Client: The target is a nucleotidyltransferase domain-containing protein from Cryptosporangium.

Target sequence: MPPPLPPRVAAAVAATVADLVADGTSGVVLLGSQSRGDAHEHSDVDLVALGNGPEYIHRQLGGLLMSVSWRTADAVRASFADPKLAGSTVPGWRAAVILHDAEGAANELSAEAGAWRWSDIEGPRRAWIAGQMTGRAEVVQRLVGSLAAGRRTTAAVTRNRLATRLPFVAAVHHRILYASEHQLFELVADAMGPAWRRSQDSALGLRGEQLADSCRAALGLYAQLAPVVEPYLNPDQQAVVRSAAELAWAAQHAA

Starting minibinder: MSFREFLILFLPVLIRSMKRLIRSYKKSIDNGDDDNDDEKRERFMRKLRNYIRAIAQTKRALRAM

The predicted pose of the binder on its target:
Amino acid sequence: MPPPLPPRVAAAVAATVADLVADGTSGVVLLGSQSRGDAHEHSDVDLVALGNGPEYIHRQLGGLLMSVSWRTADAVRASFADPKLAGSTVPGWRAAVILHDAEGAANELSAEAGAWRWSDIEGPRRAWIAGQMTGRAEVVQRLVGSLAAGRRTTAAVTRNRLATRLPFVAAVHHRILYASEHQLFELVADAMGPAWRRSQDSALGLRGEQLADSCRAALGLYAQLAPVVEPYLNPDQQAVVRSAAELAWAAQHAA
Amino acid sequence: MSFREFLILFLPVLIRSMKRLIRSYKKSIDNGDDDNDDEKRERFMRKLRNYIRAIAQTKRALRAM
Repeated sequence: MPPPLPPRVAAAVAATVADLVADGTSGVVLLGSQSRGDAHEHSDVDLVALGNGPEYIHRQLGGLLMSVSWRTADAVRASFADPKLAGSTVPGWRAAVILHDAEGAANELSAEAGAWRWSDIEGPRRAWIAGQMTGRAEVVQRLVGSLAAGRRTTAAVTRNRLATRLPFVAAVHHRILYASEHQLFELVADAMGPAWRRSQDSALGLRGEQLADSCRAALGLYAQLAPVVEPYLNPDQQAVVRSAAELAWAAQHAA
Repeated sequence: MSFREFLILFLPVLIRSMKRLIRSYKKSIDNGDDDNDDEKRERFMRKLRNYIRAIAQTKRALRAM
């Protein structure tokens, strides 16, 4: 049962949709926390207008921030086919509140999201996981080198690159669908287990540890994920990922 | 708010917006300071058609519910 919009939010949304209609927009949907009914007093109002238009519009409506994004139906479908995006866009469109749909495209997209399964993009999913792990081997080397050189700023930035990316790779491996980044991190920690959760929290700075320990935790994420995703790797990728995982493990335990 | 409840709210907003568009266009023509009347009229007509179509569609959707 879709949750009700607060009256003030509904009035602001209706006015915005009327403006979009005047400009020729064929479909408008509400996404995000407002569509799910878990909004709080600082929650944004996220609208997607179907078609071509300005990349992004922001409006302040009586203390609420409203965003309007323009997406063609083909761009939305492309997001369902992209392993990097599908984990968020599919559940987003399943929960979408369709506010205007002159040509039926919004309803079609919502139905497509409802029927969607990770198996629909299995090849791209496997390839993306393999590519991400292989490409992140360079980030592991950079982090190890930065720590050894005492380059604290570089280490912190590089730690963040691992800490914010590797959980998404794990999520795609586990075929996770998520409503928010917060939910993604929790679901990944549940799927990967307590050692991963400890490393994830430490790498994100949540455990109050010194920078070096937090960086070692980010290296630990790579070392833990590498054997899990090894089946996706071709022999050349395996060599790269195994070498980086060994480096990450060694650096993690060298303190 | 259900989709039906949104459409009940939305329909008067569409109608008011269309009426405002018409009033604004009439005022602009009466003032006579615009030297590109054809382009202005075409923009007005496009927006008016879009409102009319949206109003009709919203009414149909409400009847189907």

Consultant: Every structure here, and every gain, loss or tie, is computed rather than measured.

Client: What do M1L and F10W do to the starting binder?

Consultant: The mutant ranks far lower. Originally, binder M1 rests on target P4, L5 and A10, and binder F10 covers target A14, V17 and A18. The mutant cannot be placed reliably. Tryptophan may be too bulky, but either substitution could be responsible.

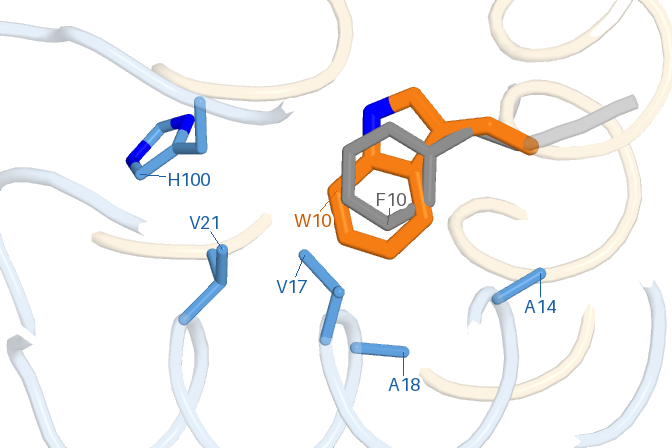
Binder F10W beside target A14, V17 and A18, with the old side chain gray, the new one orange and target residues blue. Only one of the repeated predictions is pictured each time, with dashes for its possible hydrogen bonds; the description keeps to bonds found in a majority of the models.

Client: How about F3L with L14K?

Consultant: The modelled interaction gets much weaker, with no dependable pose. Binder F3 normally lies against target I98 and L99, and binder L14 against target A18. Losing the ring or bringing charge onto a nonpolar surface could each be costly.

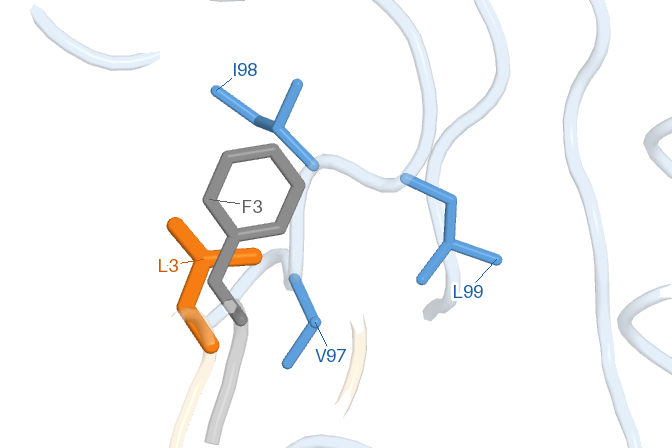
Binder F3L near target V97, I98 and L99.

Client: And F3Y with F10D?

Consultant: This ranks far lower, and its placement is uncertain. Tyrosine keeps the ring that meets target I98 and L99, so I suspect the aspartate more: it puts a charge where binder F10 covers hydrophobic target residues.

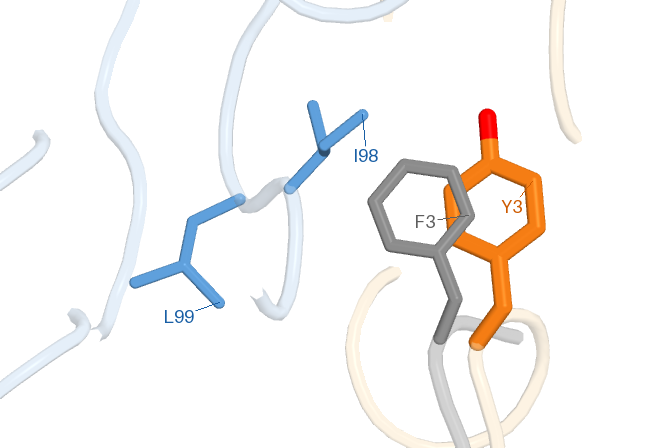
Binder F3Y overlaid on the earlier pose, by target I98 and L99.

Client: What about F10L with A61R?

Consultant: The modelled interaction gets stronger, making this the incumbent. Binder L10 keeps target A14 and V17 but gives up A18. Where alanine had no steady contact, binder R61 hydrogen-bonds to the backbone of target I98 and L99, plausibly as an anchor. Binder Y51 also gains target V21, while binder K47 loses its salt bridge to target D23 and binder Q57 stops packing on target A102. Neither substitution can take sole credit.

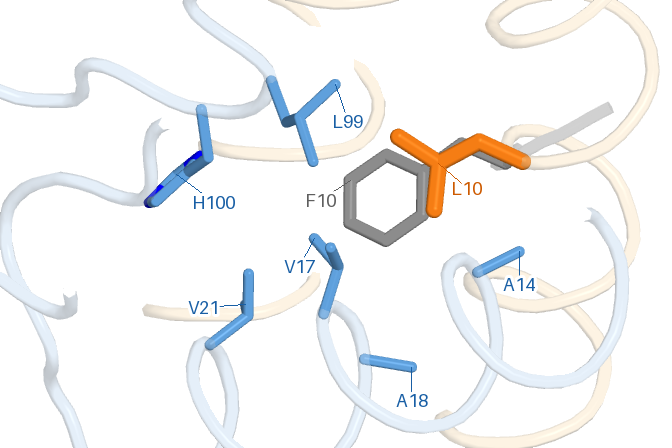
Binder F10L among target A14, V17, A18 and V21.

Client: What happens when D30A and Y51L are added?

Consultant: The rank barely moves, so the incumbent stays. Binder position 30 has no lasting target contact either way. Leucine at 51 keeps target A22, but it and binder L14 lose target V21, while the K47 salt bridge returns. The tyrosine ring appears dispensable.

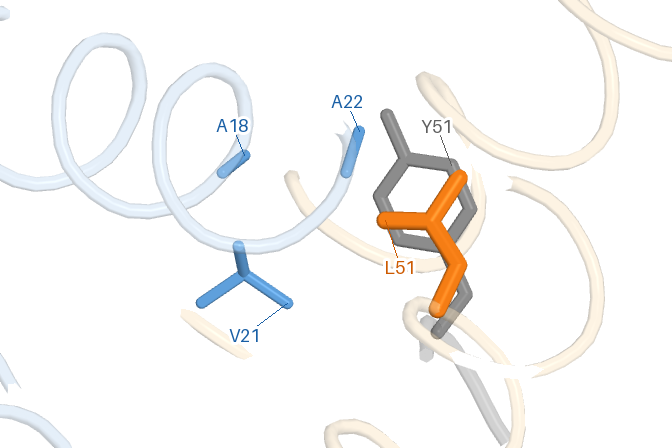
Binder Y51L beside target A18, V21 and A22.

Client: K27R and D34G?

Consultant: The modelled interaction is essentially unchanged. Neither binder position engages the target before or after, and binder F3 slipping off target I98 has no evident cost.

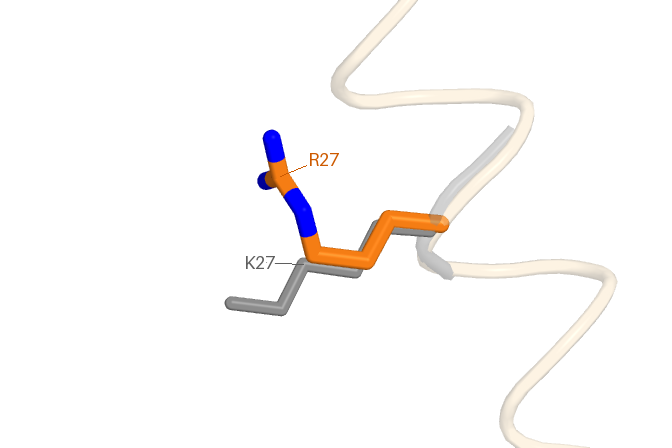
Binder K27R, with no target residue close enough to show.

Client: How do M1I, L10F and Y51L fare together?

Consultant: They rank about level with the incumbent. Binder I1 keeps target A10, loses packing on P4 and L5, and shifts its backbone hydrogen bond from target P3 to L5. Binder F10 regains target A18, and L51 behaves as before, with the same changes at L14 and K47. Binder F3 loses target V97 and I98. Since phenylalanine returns without a net penalty, R61 may explain more of the earlier gain than L10.

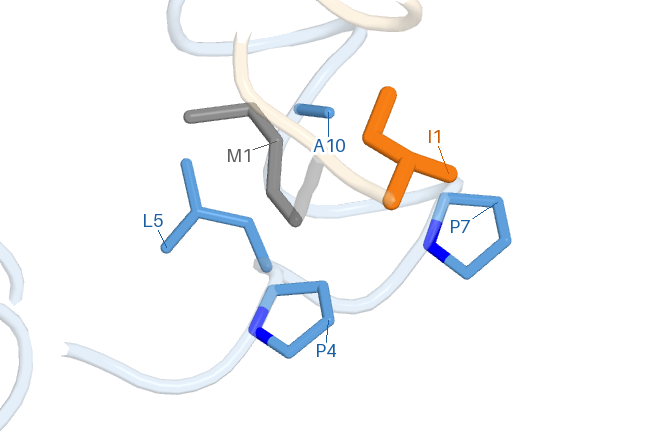
Binder M1I near target P4, L5 and A10, with the designs superimposed.

Client: What comes of S2N, P12E and R16A?

Consultant: The modelled interaction gets much stronger, and this becomes the incumbent. The contacts don't explain it: binder position 2 only grazes target P4 before and after, and positions 12 and 16 make no steady contact. Binder F3 even loses target I98, and Y51 loses target V21. Removing proline, which cannot donate a backbone hydrogen bond, may steady the first helix, and alanine suits helices too, but that is inference.

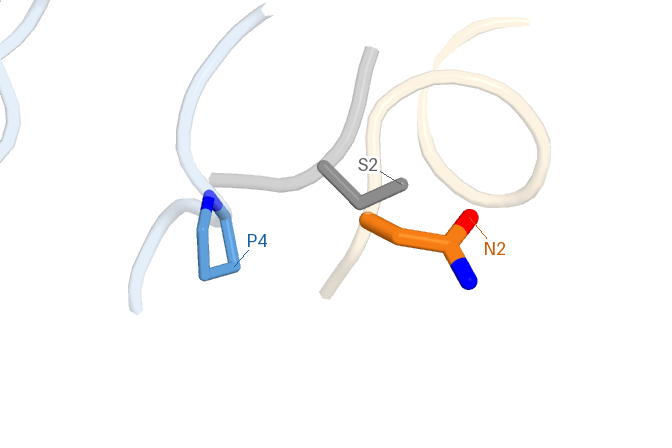
Binder S2N next to target P4.

Client: And M18K with D38P on that background?

Consultant: The ranking holds about steady, and neither is kept. Both binder positions lack stable target contacts before and after, which may explain their tolerance.

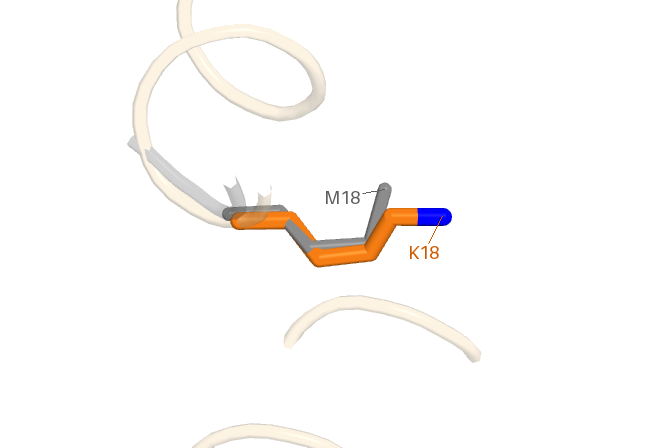
Binder M18K, with no target residue within drawing range.

Client: What about F6W and L14V?

Consultant: That mutant ranks far lower and has no trustworthy pose. In the incumbent, binder F6 nestles among target A10, V13, A14 and L99, while binder L14 spans target A18 and V21. Tryptophan could crowd the first site, and valine could fall short of the second.

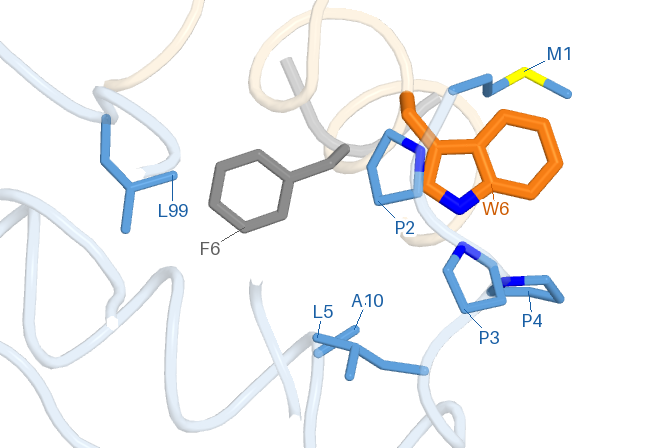
Binder F6W near target L5, A10 and L99.

Client: M1Y with K47E?

Consultant: The modelled interaction weakens sharply. Binder Y1 still meets target A10 but loses the backbone hydrogen bond to target L5. Binder K47 lay against target A22, which glutamate only brushes. Its negative charge might also be unwelcome near target D23.

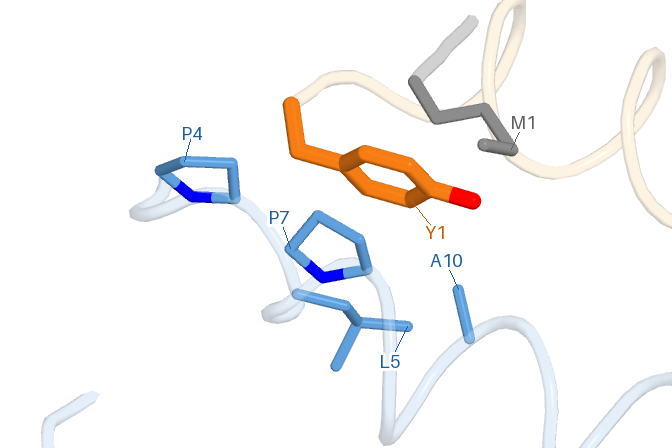
Binder M1Y beside target P4, L5, P7 and A10.

Client: What do F3A and Q57K do?

Consultant: They rank lower. Binder F3 sits against target P2 and V97, whereas alanine scarcely reaches P2. Binder Q57 hydrogen-bonds to target H100 and the D101 backbone, whereas lysine just skims D101 and A102. Both nonpolar packing and polar anchoring are lost, so either could matter.

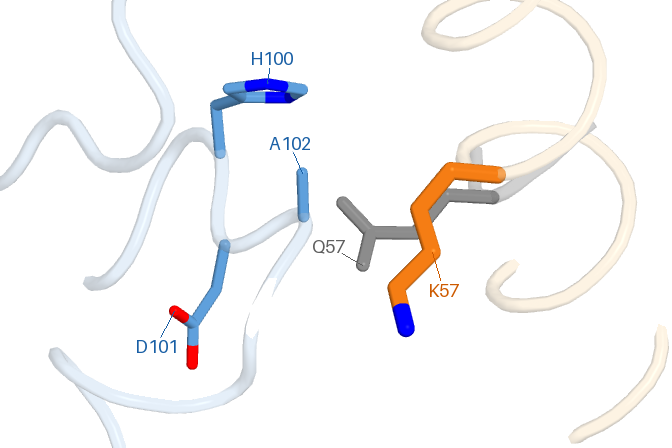
Binder Q57K by target H100, D101 and A102.

Client: How about L10S, V13R and R53Y?

Consultant: The rank falls a long way, and the pose changes. Binder L10 and V13 both pressed on target A14, with L10 also on V17. Now serine grazes target L247 and arginine grazes S243, far along the chain. Binder position 53 loses its faint touch on target A102. Making the hydrophobic face polar probably spoils its match to the original site.

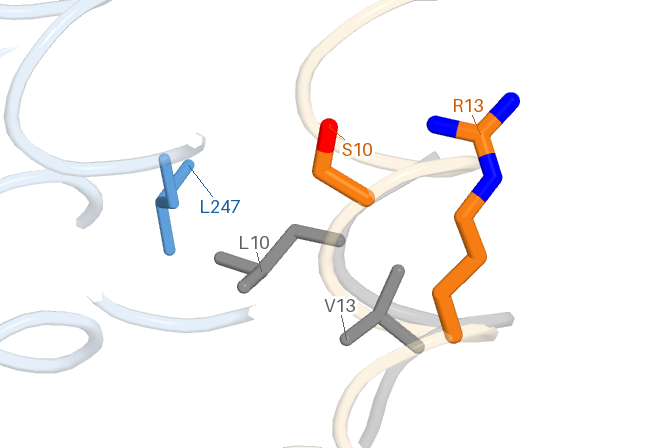
Binder L10S and V13R with target L247, the designs superimposed.

Client: And M1A with L9W?

Consultant: The modelled interaction gets weaker. Binder A1 retains the backbone hydrogen bond to target L5 but no longer reaches target A10. At binder position 9, leucine's contacts with target A10 and A14 give way to tryptophan's with A11. Uncovering target A10 from both sides may be the cost.

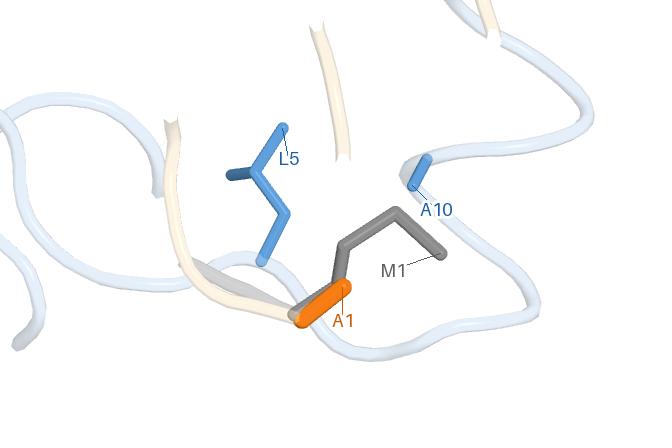
Binder M1A near target L5 and A10.

Client: What follows from N2I, L9I and Q57R?

Consultant: A lower rank. Binder position 2 still only brushes target P4, and isoleucine at 9 hardly reaches target A10 and A14, suggesting that shape matters as well as hydrophobicity. Binder R57 hydrogen-bonds to the backbone of target D101 and A102 but loses glutamine's bond to H100.

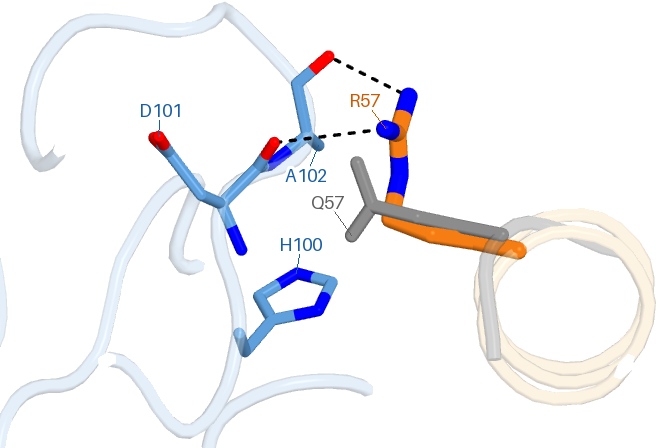
Binder Q57R alongside target H100, D101 and A102.

Client: L14P and A54L?

Consultant: The modelled interaction gets weaker. Binder P14 loses target V21, only grazes A18 and may distort the helix. Binder L54 keeps alanine's contact with target V21 and adds H100. Elsewhere, binder F6 gains target L5, N50 bonds to the target V21 backbone, and the K47 salt bridge reappears, yet these additions don't compensate.

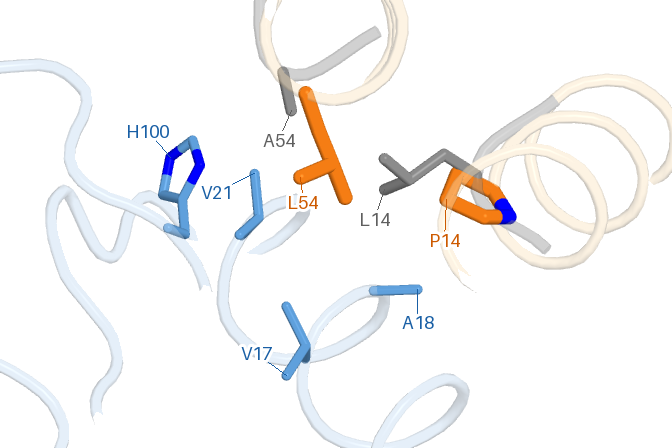
Binder A54L and L14P around target V17, A18, V21 and H100.

Client: What about L14T, Y51F and R61N?

Consultant: The mutant ranks far lower, with no reliable pose. Threonine is shorter and more polar than binder L14, which covers target A18 and V21. Asparagine probably cannot reach the backbone of target I98 and L99 as binder R61 does. Y51F, at the contact with target A22, is less suspect because leucine is tolerated there.

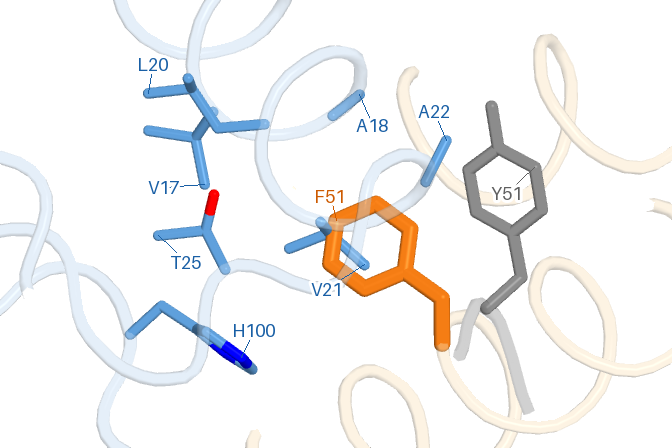
Binder Y51F overlaid on the earlier pose, near target A18, V21 and A22.

Client: Which design comes out best overall?

Consultant: The incumbent carrying S2N, F10L, P12E, R16A and A61R. It ranks far above the start, with a confidently predicted interface.

Final sequence: MNFREFLILLLEVLIASMKRLIRSYKKSIDNGDDDNDDEKRERFMRKLRNYIRAIAQTKRRLRAM

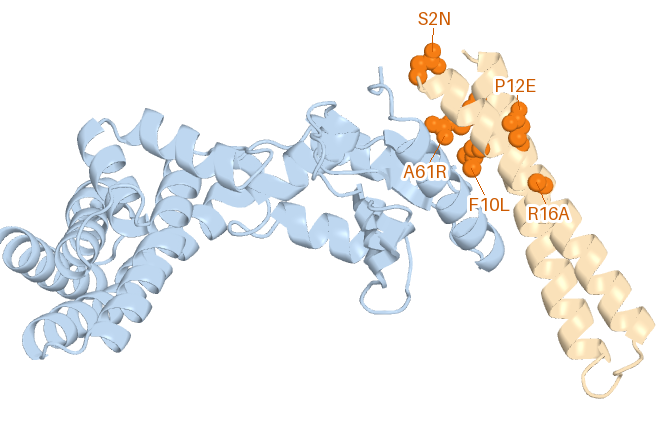
The final complex, with the target pale blue, the binder pale orange and side chains that differ from the start as orange spheres.

Client: So what does this target want from a binder?

Consultant: The predictions favor a well-fitted hydrophobic helix face over target A10, V13, A14, V17, A18 and V21. That means binder F6, L9, V13 and L14, with leucine or phenylalanine at 10. Methionine or isoleucine at binder position 1 covers target A10, and binder F3 meets target P2 and V97.

On the second helix, they favor glutamine at 57 and arginine at 61 for hydrogen bonds to the target stretch from I98 to D101. Binder K47, N50, A54 and tyrosine or leucine at 51 sit against target V21 and A22, and a salt bridge to target D23 seems optional. The trio N2, E12 and A16 is favored too, perhaps through helix stability.

They argue against charged or polar residues on the hydrophobic face, tryptophan at binder positions 6, 9 or 10, and shrinking F3 or L14. Because these substitutions all come in combinations, each individual preference remains an inference.